# Minibinder design against a Spirochaetota ACT domain-containing protein

Target, an ACT domain-containing protein from Spirochaetota: MKIKQTSVALENKEGRLFELTYLLMRNQIDIRSFFVNEAAEFSGVHMILDKPDLALKVLKEKGYFVREVEVFALKADDRPGGLLKVLTVLKENGLNIEYVYGFGEKHEGKAIFVFRISDIDKAIEVIRSGLVESLDHDKVTGSRAASSWELVDTL

Starting minibinder: SEREIRELRRAGRRFIRLLRRFARKGGADPDEVRDFIRKFKVYQVGAEYAQNDEDLDRVIAAVRRLVPELQAAVNA

The two are predicted to dock like this:
């Protein structure tokens, strides 16, 4: 349900991202997915790592400014409009999405997307409620192109 | 941790005063000024990332370590 994301603040300067990735490689930490927020003077590097606890320790020891934040992930069919349905449900519940990025791996042919959002507990509850209602609707009225997005417990 | 926030503000103000002196100094290298600005910006984001007082203390220490480097650049 809640997934650890490792976020690092880097100078927006040549070589800083290489140094970061080299350090992770040396410690045998795999970057499963990442997203970069670029600003004028710095970049926020947001990563899903296979060894997030080790990464946090190593990065702090090397003097990086790093934090763990909670994100959630959804598995989705490759159908058009599936993401829009999820975004619509979240928007209708007053939830602000800070960013979304693809997870580079599929699970049983389904793409995985990672969401950073203003209120993760509410977001998870809203999505669970919407998925349950969608399944009940399909049961009563027959199958339709309802949301097939599922929360990911673990990556 | 009201105390760490106050210490961070003081360290930041000292750094900004020194940076202004360096930038106004005749012959200051613009790239060197930019490097100090980038480092300070990252420390500001580091303070936003801090999740406990230990993290804040690391940011405070990093800003304080940068001050002698900037002072040396001012004096050169």
């Amino acid at each position: 349900m809640k997934i650890k994301q490792t976020s690092v603040a880097l100078e927006n300067k040549e070589g800083r991202l290489f140094e970061l990735t080299y350090l992770l490689m040396r410690n045998q930490i795999d970057i499963r997915s990442f997203f970069v927020n670029e600003a004028a003077e710095f970049s926020g590097v947001h990563m899903i790592l296979d060894k997030p606890d080790l990464a946090l320790k190593v990065l702090k020891e090397k003097g990086y400014f790093v934090r763990e934040v909670e994100v959630f992930a959804l598995k989705a069919d490759d159908r058009p409009g599936g993401l829009l349905k999820v975004l619509t449900v979240l928007k209708e519940n007053g939830l602000n999405i800070e960013y979304v990025y693809g997870f580079g791996e599929k699970h049983e042919g389904k793409a995985i997307f990672v969401f950073r959002i203003s209120d993760i507990d509410k977001a998870i509850e809203v999505i669970r409620s919407g998925l349950v209602e969608s399944l009940d609707h399909d049961k009563v009225t027959g199958s339709r192109a309802a949301s097939s997005w599922e929360l990911v417990d673990t990556l | 941790s009201e105390r760490e926030i106050r210490e961070l503000r003081r360290a930041g103000r000292r750094f900004i005063r020194l940076l202004r002196r360096f930038a106004r100094k005749g012959g200051a290298d613009p790239d060197e000024v930019r490097d100090f600005i980038r480092k300070f910006k990252v420390y500001q984001v580091g303070a936003e990332y801090a999740q406990n007082d230990e993290d804040l203390d690391r940011v405070i220490a990093a800003v304080r370590r940068l001050v002698p480097e900037l002072q040396a650049a001012v004096n050169a």

All structures and outcomes here were computed by a prediction model, not measured in an assay.

## D35E/V42A/E48T

On the binder's second helix, Asp35 formed a salt bridge with target Lys13, Val42 sat against target Ala9, Glu11 and Phe65, and Glu48 grazed target Arg67. D35E/V42A/E48T yielded a candidate predicted to grip the target less firmly than the baseline, here the starting design. It had no reliable pose, so its contacts were unknown. Alanine may have left the Val42 site underfilled.

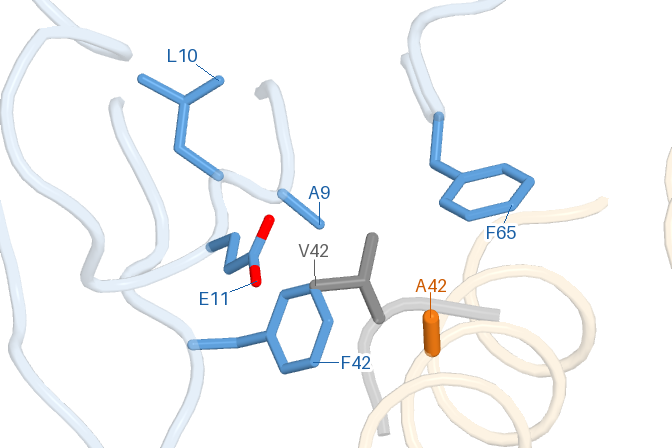
V42A near target Ala9, Glu11 and Phe65, with the old side chain in gray, the new in orange and target residues in blue. Dashes in these pictures mark polar contacts in a single prediction; some don't hold up in repeat predictions, and the text doesn't count them.

## D35Y/V45W/G46A

Binder Asp35 paired with target Lys13, while binder Val45 rested on target Ala9 and Phe42, and binder Gly46 brushed target Phe65. Introduced into the baseline, D35Y/V45W/G46A produced a predicted loss in binding. The model could not place the candidate with confidence. Tyrosine cannot keep the salt bridge, and tryptophan may have been too bulky for a valine site.

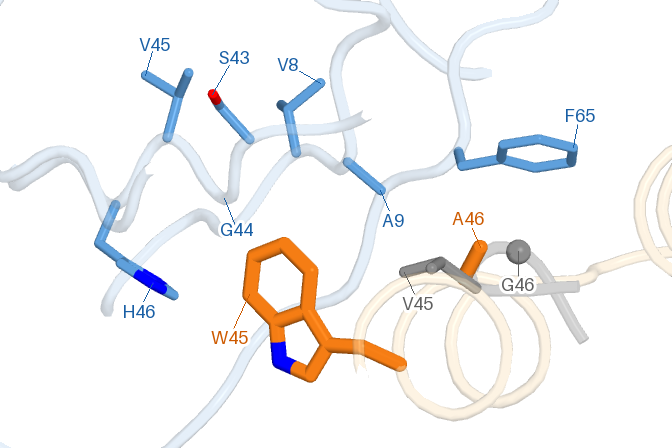
V45W/G46A beside target Val8, Ala9 and Phe65.

## R34V/D35E/V42I

Binder Arg34 had no lasting target contact, Asp35 bridged to target Lys13, and Val42 lay on target Ala9, Glu11 and Phe65. Where R34V/D35E/V42I was made, predicted affinity slipped. Although D35E and V42I are conservative, no dependable pose emerged. Either position may be sensitive to side-chain length.

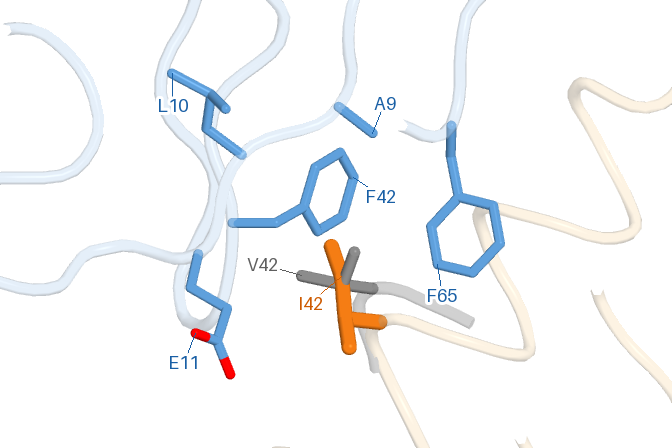
V42I among target Ala9, Leu10, Glu11 and Phe65.

## Y43L

Binder Tyr43, on the second helix, leaned on Phe65 in a target strand. Carrying Y43L, the candidate was predicted to be a stronger binder, and it became the baseline. Leucine touched the same ring, suggesting that this contact needed a nonpolar surface more than an aromatic partner. The contacts did not explain the gain itself.

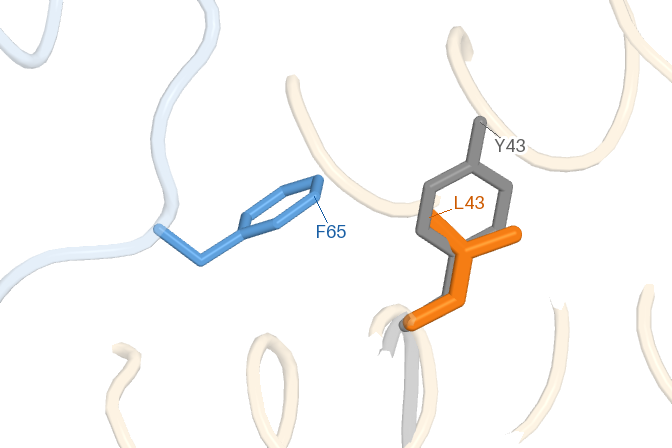
Y43L next to target Phe65.

## K41L/V42N/R58M

Binder Lys41 lay against target Glu41 and Phe42, and binder Val42 against target Ala9, Leu10, Glu11 and Phe65. On the third helix, Arg58 touched target Lys60 and hydrogen-bonded to the backbone of target Tyr64. Predicted affinity after K41L/V42N/R58M was sharply reduced, and the pose was uncertain. Asparagine's polar amide probably suited the largely nonpolar site poorly, and methionine could not donate arginine's hydrogen bond.

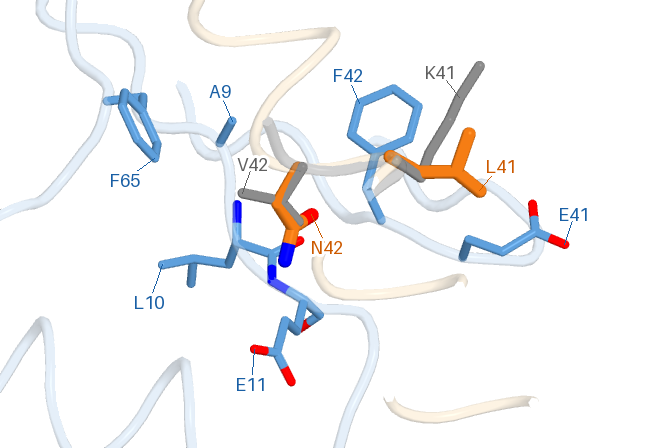
V42N/K41L, laid onto the earlier design's pose, near target Ala9, Glu11, Glu41 and Phe42.

## G46V/V59L/A62L

Binder Gly46, Val59 and Ala62 clustered around target Phe65, with Val59 against it and the others at its fringe. G46V/V59L/A62L yielded a candidate predicted to grip the target far less firmly. No credible pose was found. Every edit added bulk, which may have crowded out the target's ring or pushed the binder's helices apart.

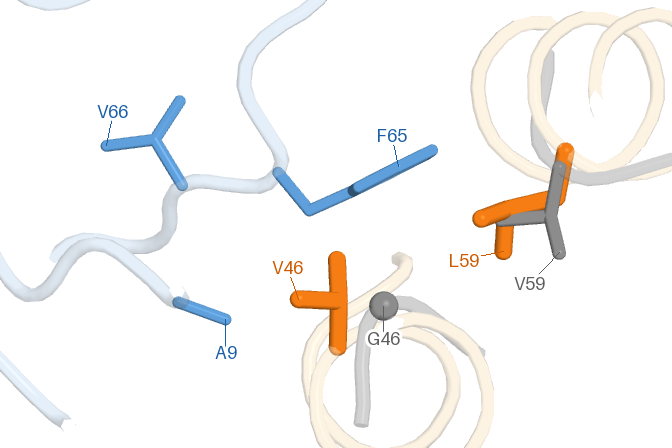
G46V/V59L, overlaid on the earlier design's pose, with target Ala9, Phe65 and Val66.

## G46M/Y49L/Q51W

Binder Gly46 skimmed target Phe65, and binder Tyr49 spanned target Ser7, Val8, Ala9, Phe65, Val66 and Arg67. In the following binder loop, Gln51 touched target Arg67 and hydrogen-bonded to the backbone of target Glu68. Introduced into the baseline, G46M/Y49L/Q51W produced a large predicted loss in binding. The complex could not be modelled confidently. Leucine probably covered the strands less well than a flat ring, though the other edits could equally have been responsible.

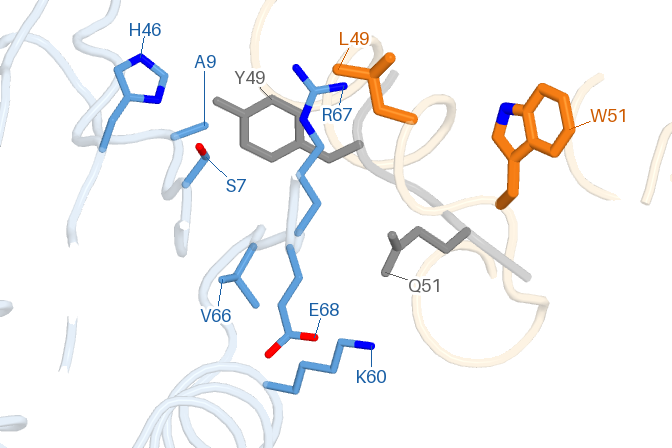
Y49L/Q51W, placed on the earlier design's pose, near target Ser7, Ala9, Arg67 and Glu68.

## R34K/D35S/R38K

Binder Arg34 made no regular contact, Asp35 paired with target Lys13 near the like-charged target Glu11, and Arg38 rested on target Glu41. Where R34K/D35S/R38K was made, modelled affinity slipped. Lys38 still reached target Glu41, but binder Ile37 no longer did, and Ser35 made no stable contact. The salt bridge may have been worth more than relief from the nearby repulsion.

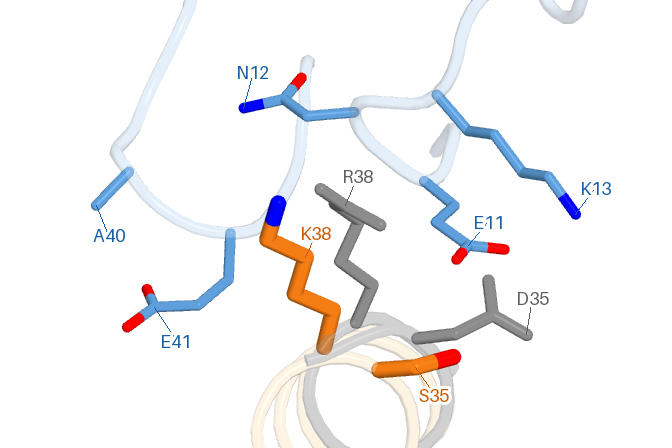
R38K/D35S beside target Glu11, Lys13 and Glu41.

## R38I/E48D/R58A

Binder Arg38 touched target Glu41, Glu48 just reached target Arg67, and Arg58 met target Lys60 and the backbone of target Tyr64. Carrying R38I/E48D/R58A, the candidate was predicted to be a much weaker binder. Its placement was unreliable. Replacing both arginines with nonpolar residues may have removed polar anchors from both helices.

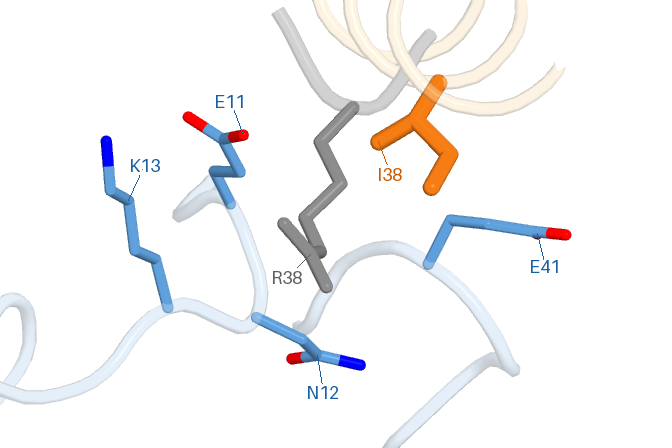
R38I near target Glu11, Asn12, Lys13 and Glu41.

## Y49W/V59A/A61D

Binder Tyr49 lay across the target's Ser7–Ala9 and Phe65–Arg67 strands, Val59 pressed on target Phe65, and Ala61 had no consistent contact. Predicted affinity after Y49W/V59A/A61D was improved, and all three edits were carried forward. Trp49 kept target Ser7, Val8, Ala9 and Arg67 but left Phe65 and Val66. Ala59 only grazed target Phe65, and Asp61 stayed clear. Contacts thus thinned, although the broad indole may have fitted its patch better than tyrosine had.

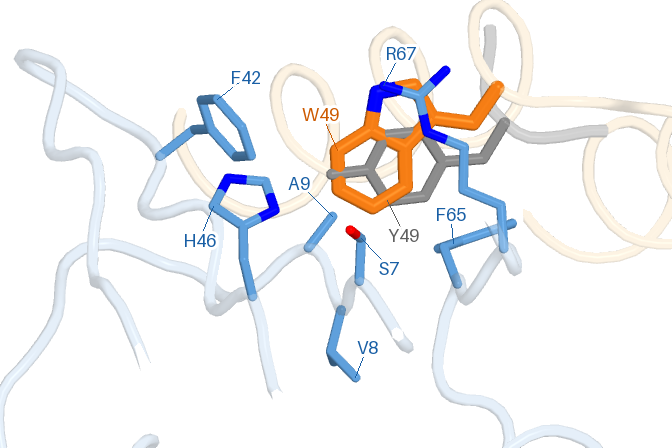
Y49W over target Ser7, Val8, Ala9 and Arg67.

## A11V/V42F/W49Y

Binder Ala11, on the first helix, made no stable contact. Val42 touched target Ala9, Leu10, Glu11 and Phe65, and Trp49 covered target Ser7–Ala9 and Arg67. A11V/V42F/W49Y yielded a candidate expected to grip the target less firmly than the baseline. Binder Phe42 additionally reached target Phe42, and Tyr49 regained target Phe65 and Val66. However, the Asp35 salt bridge disappeared, as did binder Ile37's contact with target Glu41 and binder Arg38's with target Glu11. The bulkier residue at 42 may have levered that end of the helix away.

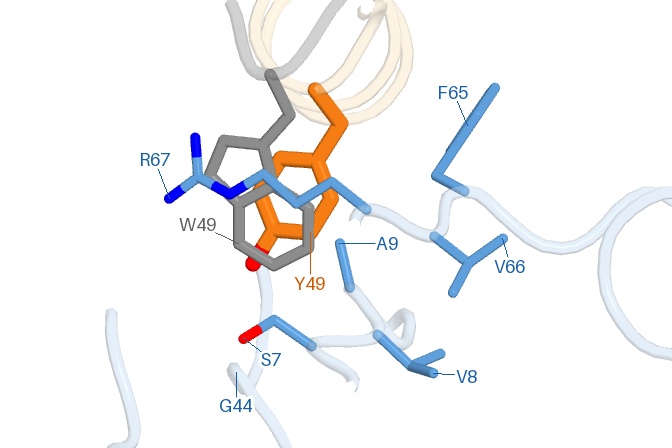
W49Y against target Ser7, Ala9, Phe65 and Arg67.

## D31E/I37R/K41A

Binder Asp31 had no regular partner, Ile37 touched Glu41 in a target loop, and binder Lys41 touched target Glu41 and Phe42. Introduced into the baseline, D31E/I37R/K41A produced a predicted gain in binding, and the edits were kept. Arg37 and Ala41 both met target Glu41, while Glu31 remained free. Binder Arg38 also reached target Lys13, and Trp49 reached target Val66. Moving the positive charge one helical turn may have suited the acidic loop, although no salt bridge appeared there.

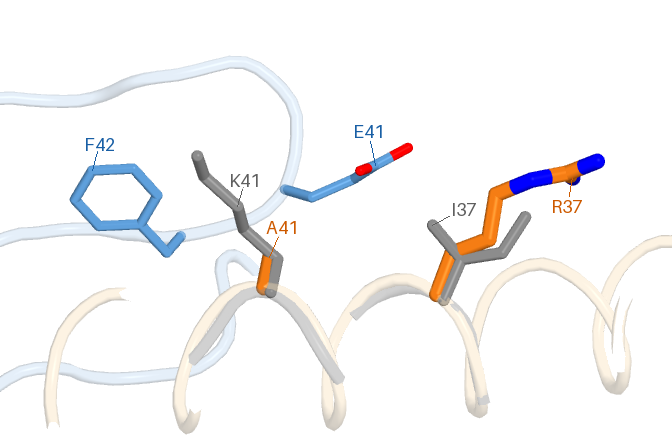
K41A/I37R beside target Glu41 and Phe42.

## L8F/L43Y/D57Q

Binder Leu8 and Asp57, on the first and third helices, had no lasting contacts, and Leu43 by now only brushed target Phe65. Carrying L8F/L43Y/D57Q, the candidate was predicted to be a stronger binder, and it replaced the baseline. The restored Tyr43 sat against target Phe65, while Phe8 and Gln57 stayed off the interface. Since leucine had won earlier, the preference at 43 may have depended on its surroundings, or the other edits supplied the gain.

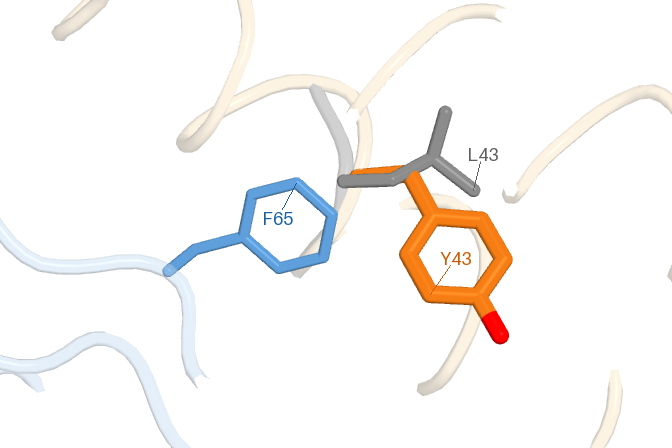
L43Y next to target Phe65.

## E2R/E4Q/I16K

Binder Glu2, Glu4 and Ile16 lay on the first helix without persistent target contacts. Predicted affinity after E2R/E4Q/I16K was improved, and this candidate became the baseline. The new residues made no such contacts either, so the interface offered no explanation. The more positive net charge or an effect on the binder's fold may have contributed.

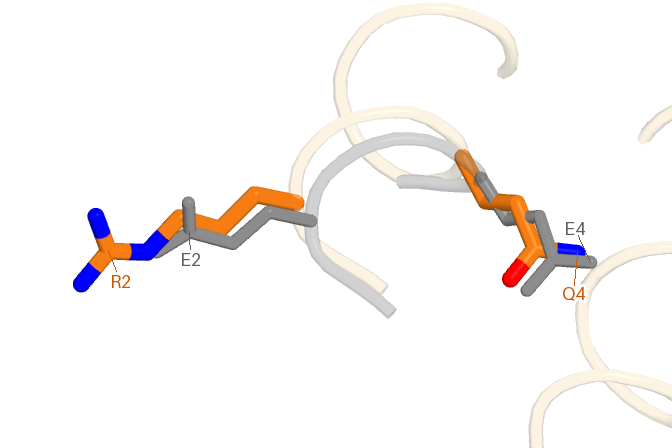
E2R/E4Q, with no target residue close enough to be drawn.

## D35Y/R38Y/R58Q

Binder Asp35 paired with target Lys13. Arg38 touched target Glu11, Lys13 and Glu41 and hydrogen-bonded to the backbone of target Asn12, while Arg58 bonded to that of target Tyr64. D35Y/R38Y/R58Q yielded a candidate predicted to grip the target less firmly than the baseline.

Tyr35 lost contact, and Tyr38 touched target Asn12 and Glu41 without the hydrogen bond. Gln58 bonded to the backbones of target Gly63 and Tyr64 and, like binder Val42, reached target Phe65. Binder Lys39 gained a salt bridge with target Glu11 but approached the like-charged target Arg16. The new contacts apparently did not repay the losses around target Asn12 and Lys13.

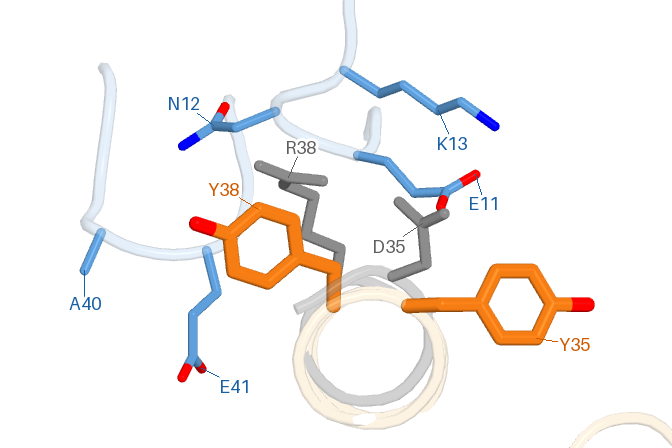
R38Y/D35Y near target Glu11, Asn12, Lys13 and Glu41.

## D35E/W49Y/A59V

Binder Asp35 bridged to target Lys13 near target Glu11, Trp49 covered target Ser7–Ala9 and Arg67, and Ala59 grazed target Phe65. Introduced into the baseline, D35E/W49Y/A59V produced a large predicted loss in binding. Glu35 kept the bridge, Tyr49 added target Phe65 and Val66, and binder Val42 and Val59 both met target Phe65. Binder Arg38 touched target Asn12 but lost its hydrogen bond there, and binder Ala62 left target Phe65. Reversing two previously accepted edits may have shifted how the helices sat.

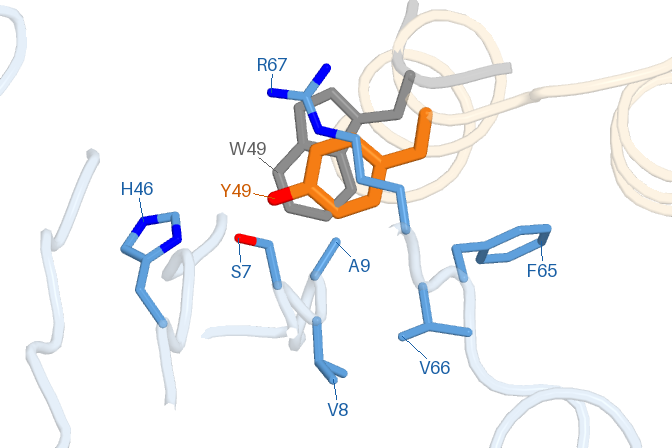
W49Y over target Ser7, Ala9, Phe65 and Arg67.

## E7K/R37I/W49Y

Binder Glu7 had no regular contact, Arg37 rested on target Glu41, and Trp49 lay on target Ser7–Ala9 and Arg67. Where E7K/R37I/W49Y was made, predicted affinity fell steeply. Lys7 stayed clear, Ile37 still touched target Glu41, and Tyr49 again extended to target Phe65 and Val66. The contacts did not account for the drop. W49Y had now recurred in losing candidates with different companions, suggesting a preference for tryptophan, though losing the charge at 37 may also have mattered.

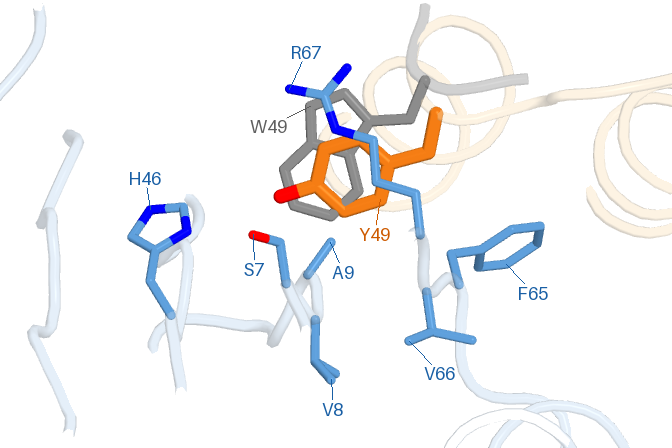
W49Y beside target Val8, Ala9, Val66 and Arg67.

## R37V/K39R/V42F

Binder Arg37 touched target Glu41, Lys39 skimmed target Glu11, and Val42 sat on target Ala9, Leu10 and Glu11. Carrying R37V/K39R/V42F, the candidate was predicted to be a much weaker binder than the baseline. Val37 and Arg39 made no stable contacts, while binder Phe42 added target Phe65 and binder Asp55 leaned on target Lys60. As in the earlier V42F candidate, the Asp35 salt bridge and Arg38's contact with target Glu11 vanished, again suggesting that the ring displaced this end of the helix.

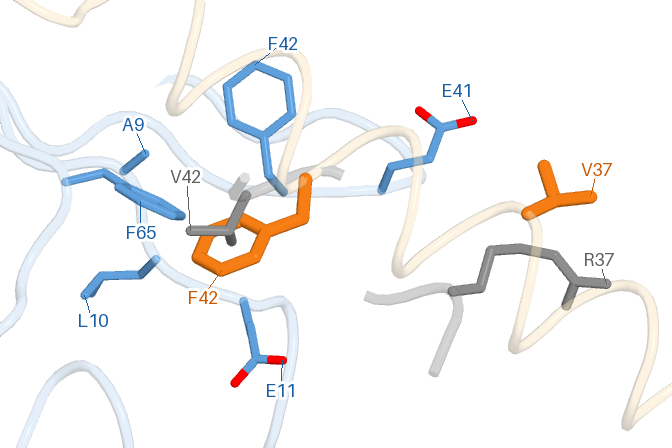
V42F/R37V among target Ala9, Glu11, Glu41 and Phe65.

## Final design

The best design was the E2R/E4Q/I16K candidate: SRRQIREFRRAGRRFKRLLRRFARKGGADPEEVRDFRRKFAVYQVGAEWAQNDEDLQRAIDAVRRLVPELQAAVNA

It carried E2R/E4Q/L8F/I16K/D31E/I37R/K41A/Y49W/D57Q/V59A/A61D, with position 43 back at tyrosine. Its interface was modelled confidently, and it was predicted to bind far better than the starting design.

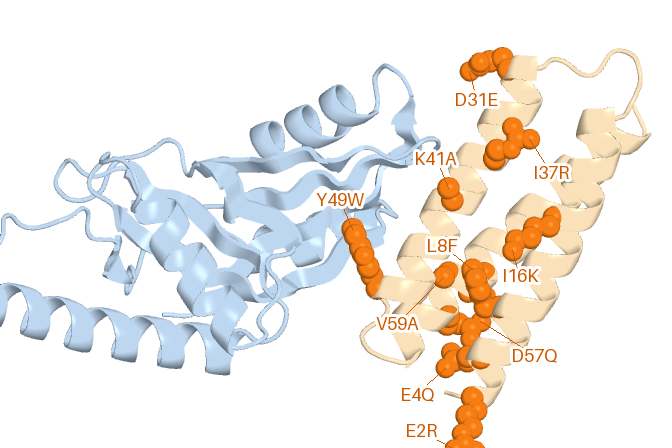
The final complex, with the target in pale blue, the binder in pale orange and side chains that differ from the start as orange spheres.

## What the predictions favored

Most edits came in groups, so these preferences are inferences. The predictions favored a compact nonpolar center on the binder's second helix: Val42 against target Ala9–Glu11, Val45 against target Ala9 and Phe42, and a broad aromatic, Trp49, across target Ser7–Ala9 and Arg67. Around target Phe65, they favored small binder residues at 46, 59 and 62, with leucine or tyrosine at 43 depending on context.

At the rim, they favored polar binder residues: Asp35 paired with target Lys13, Arg37 beside target Glu41 with a small Ala41 nearby, and Arg38 bonded to the backbone of target Asn12. Binder Gln51 and Arg58 held the backbones of target Glu68 and Tyr64, and binder Asp55 paired with target Lys60, although Asp55 was never varied.

Every candidate that replaced Asp35, Arg38, Val42, Gly46 or Arg58 was predicted to bind less well. The predictions also argued against a ring at 42, added bulk around target Phe65 at 46, 59 or 62, and a return to tyrosine at 49, even where such edits widened the contact.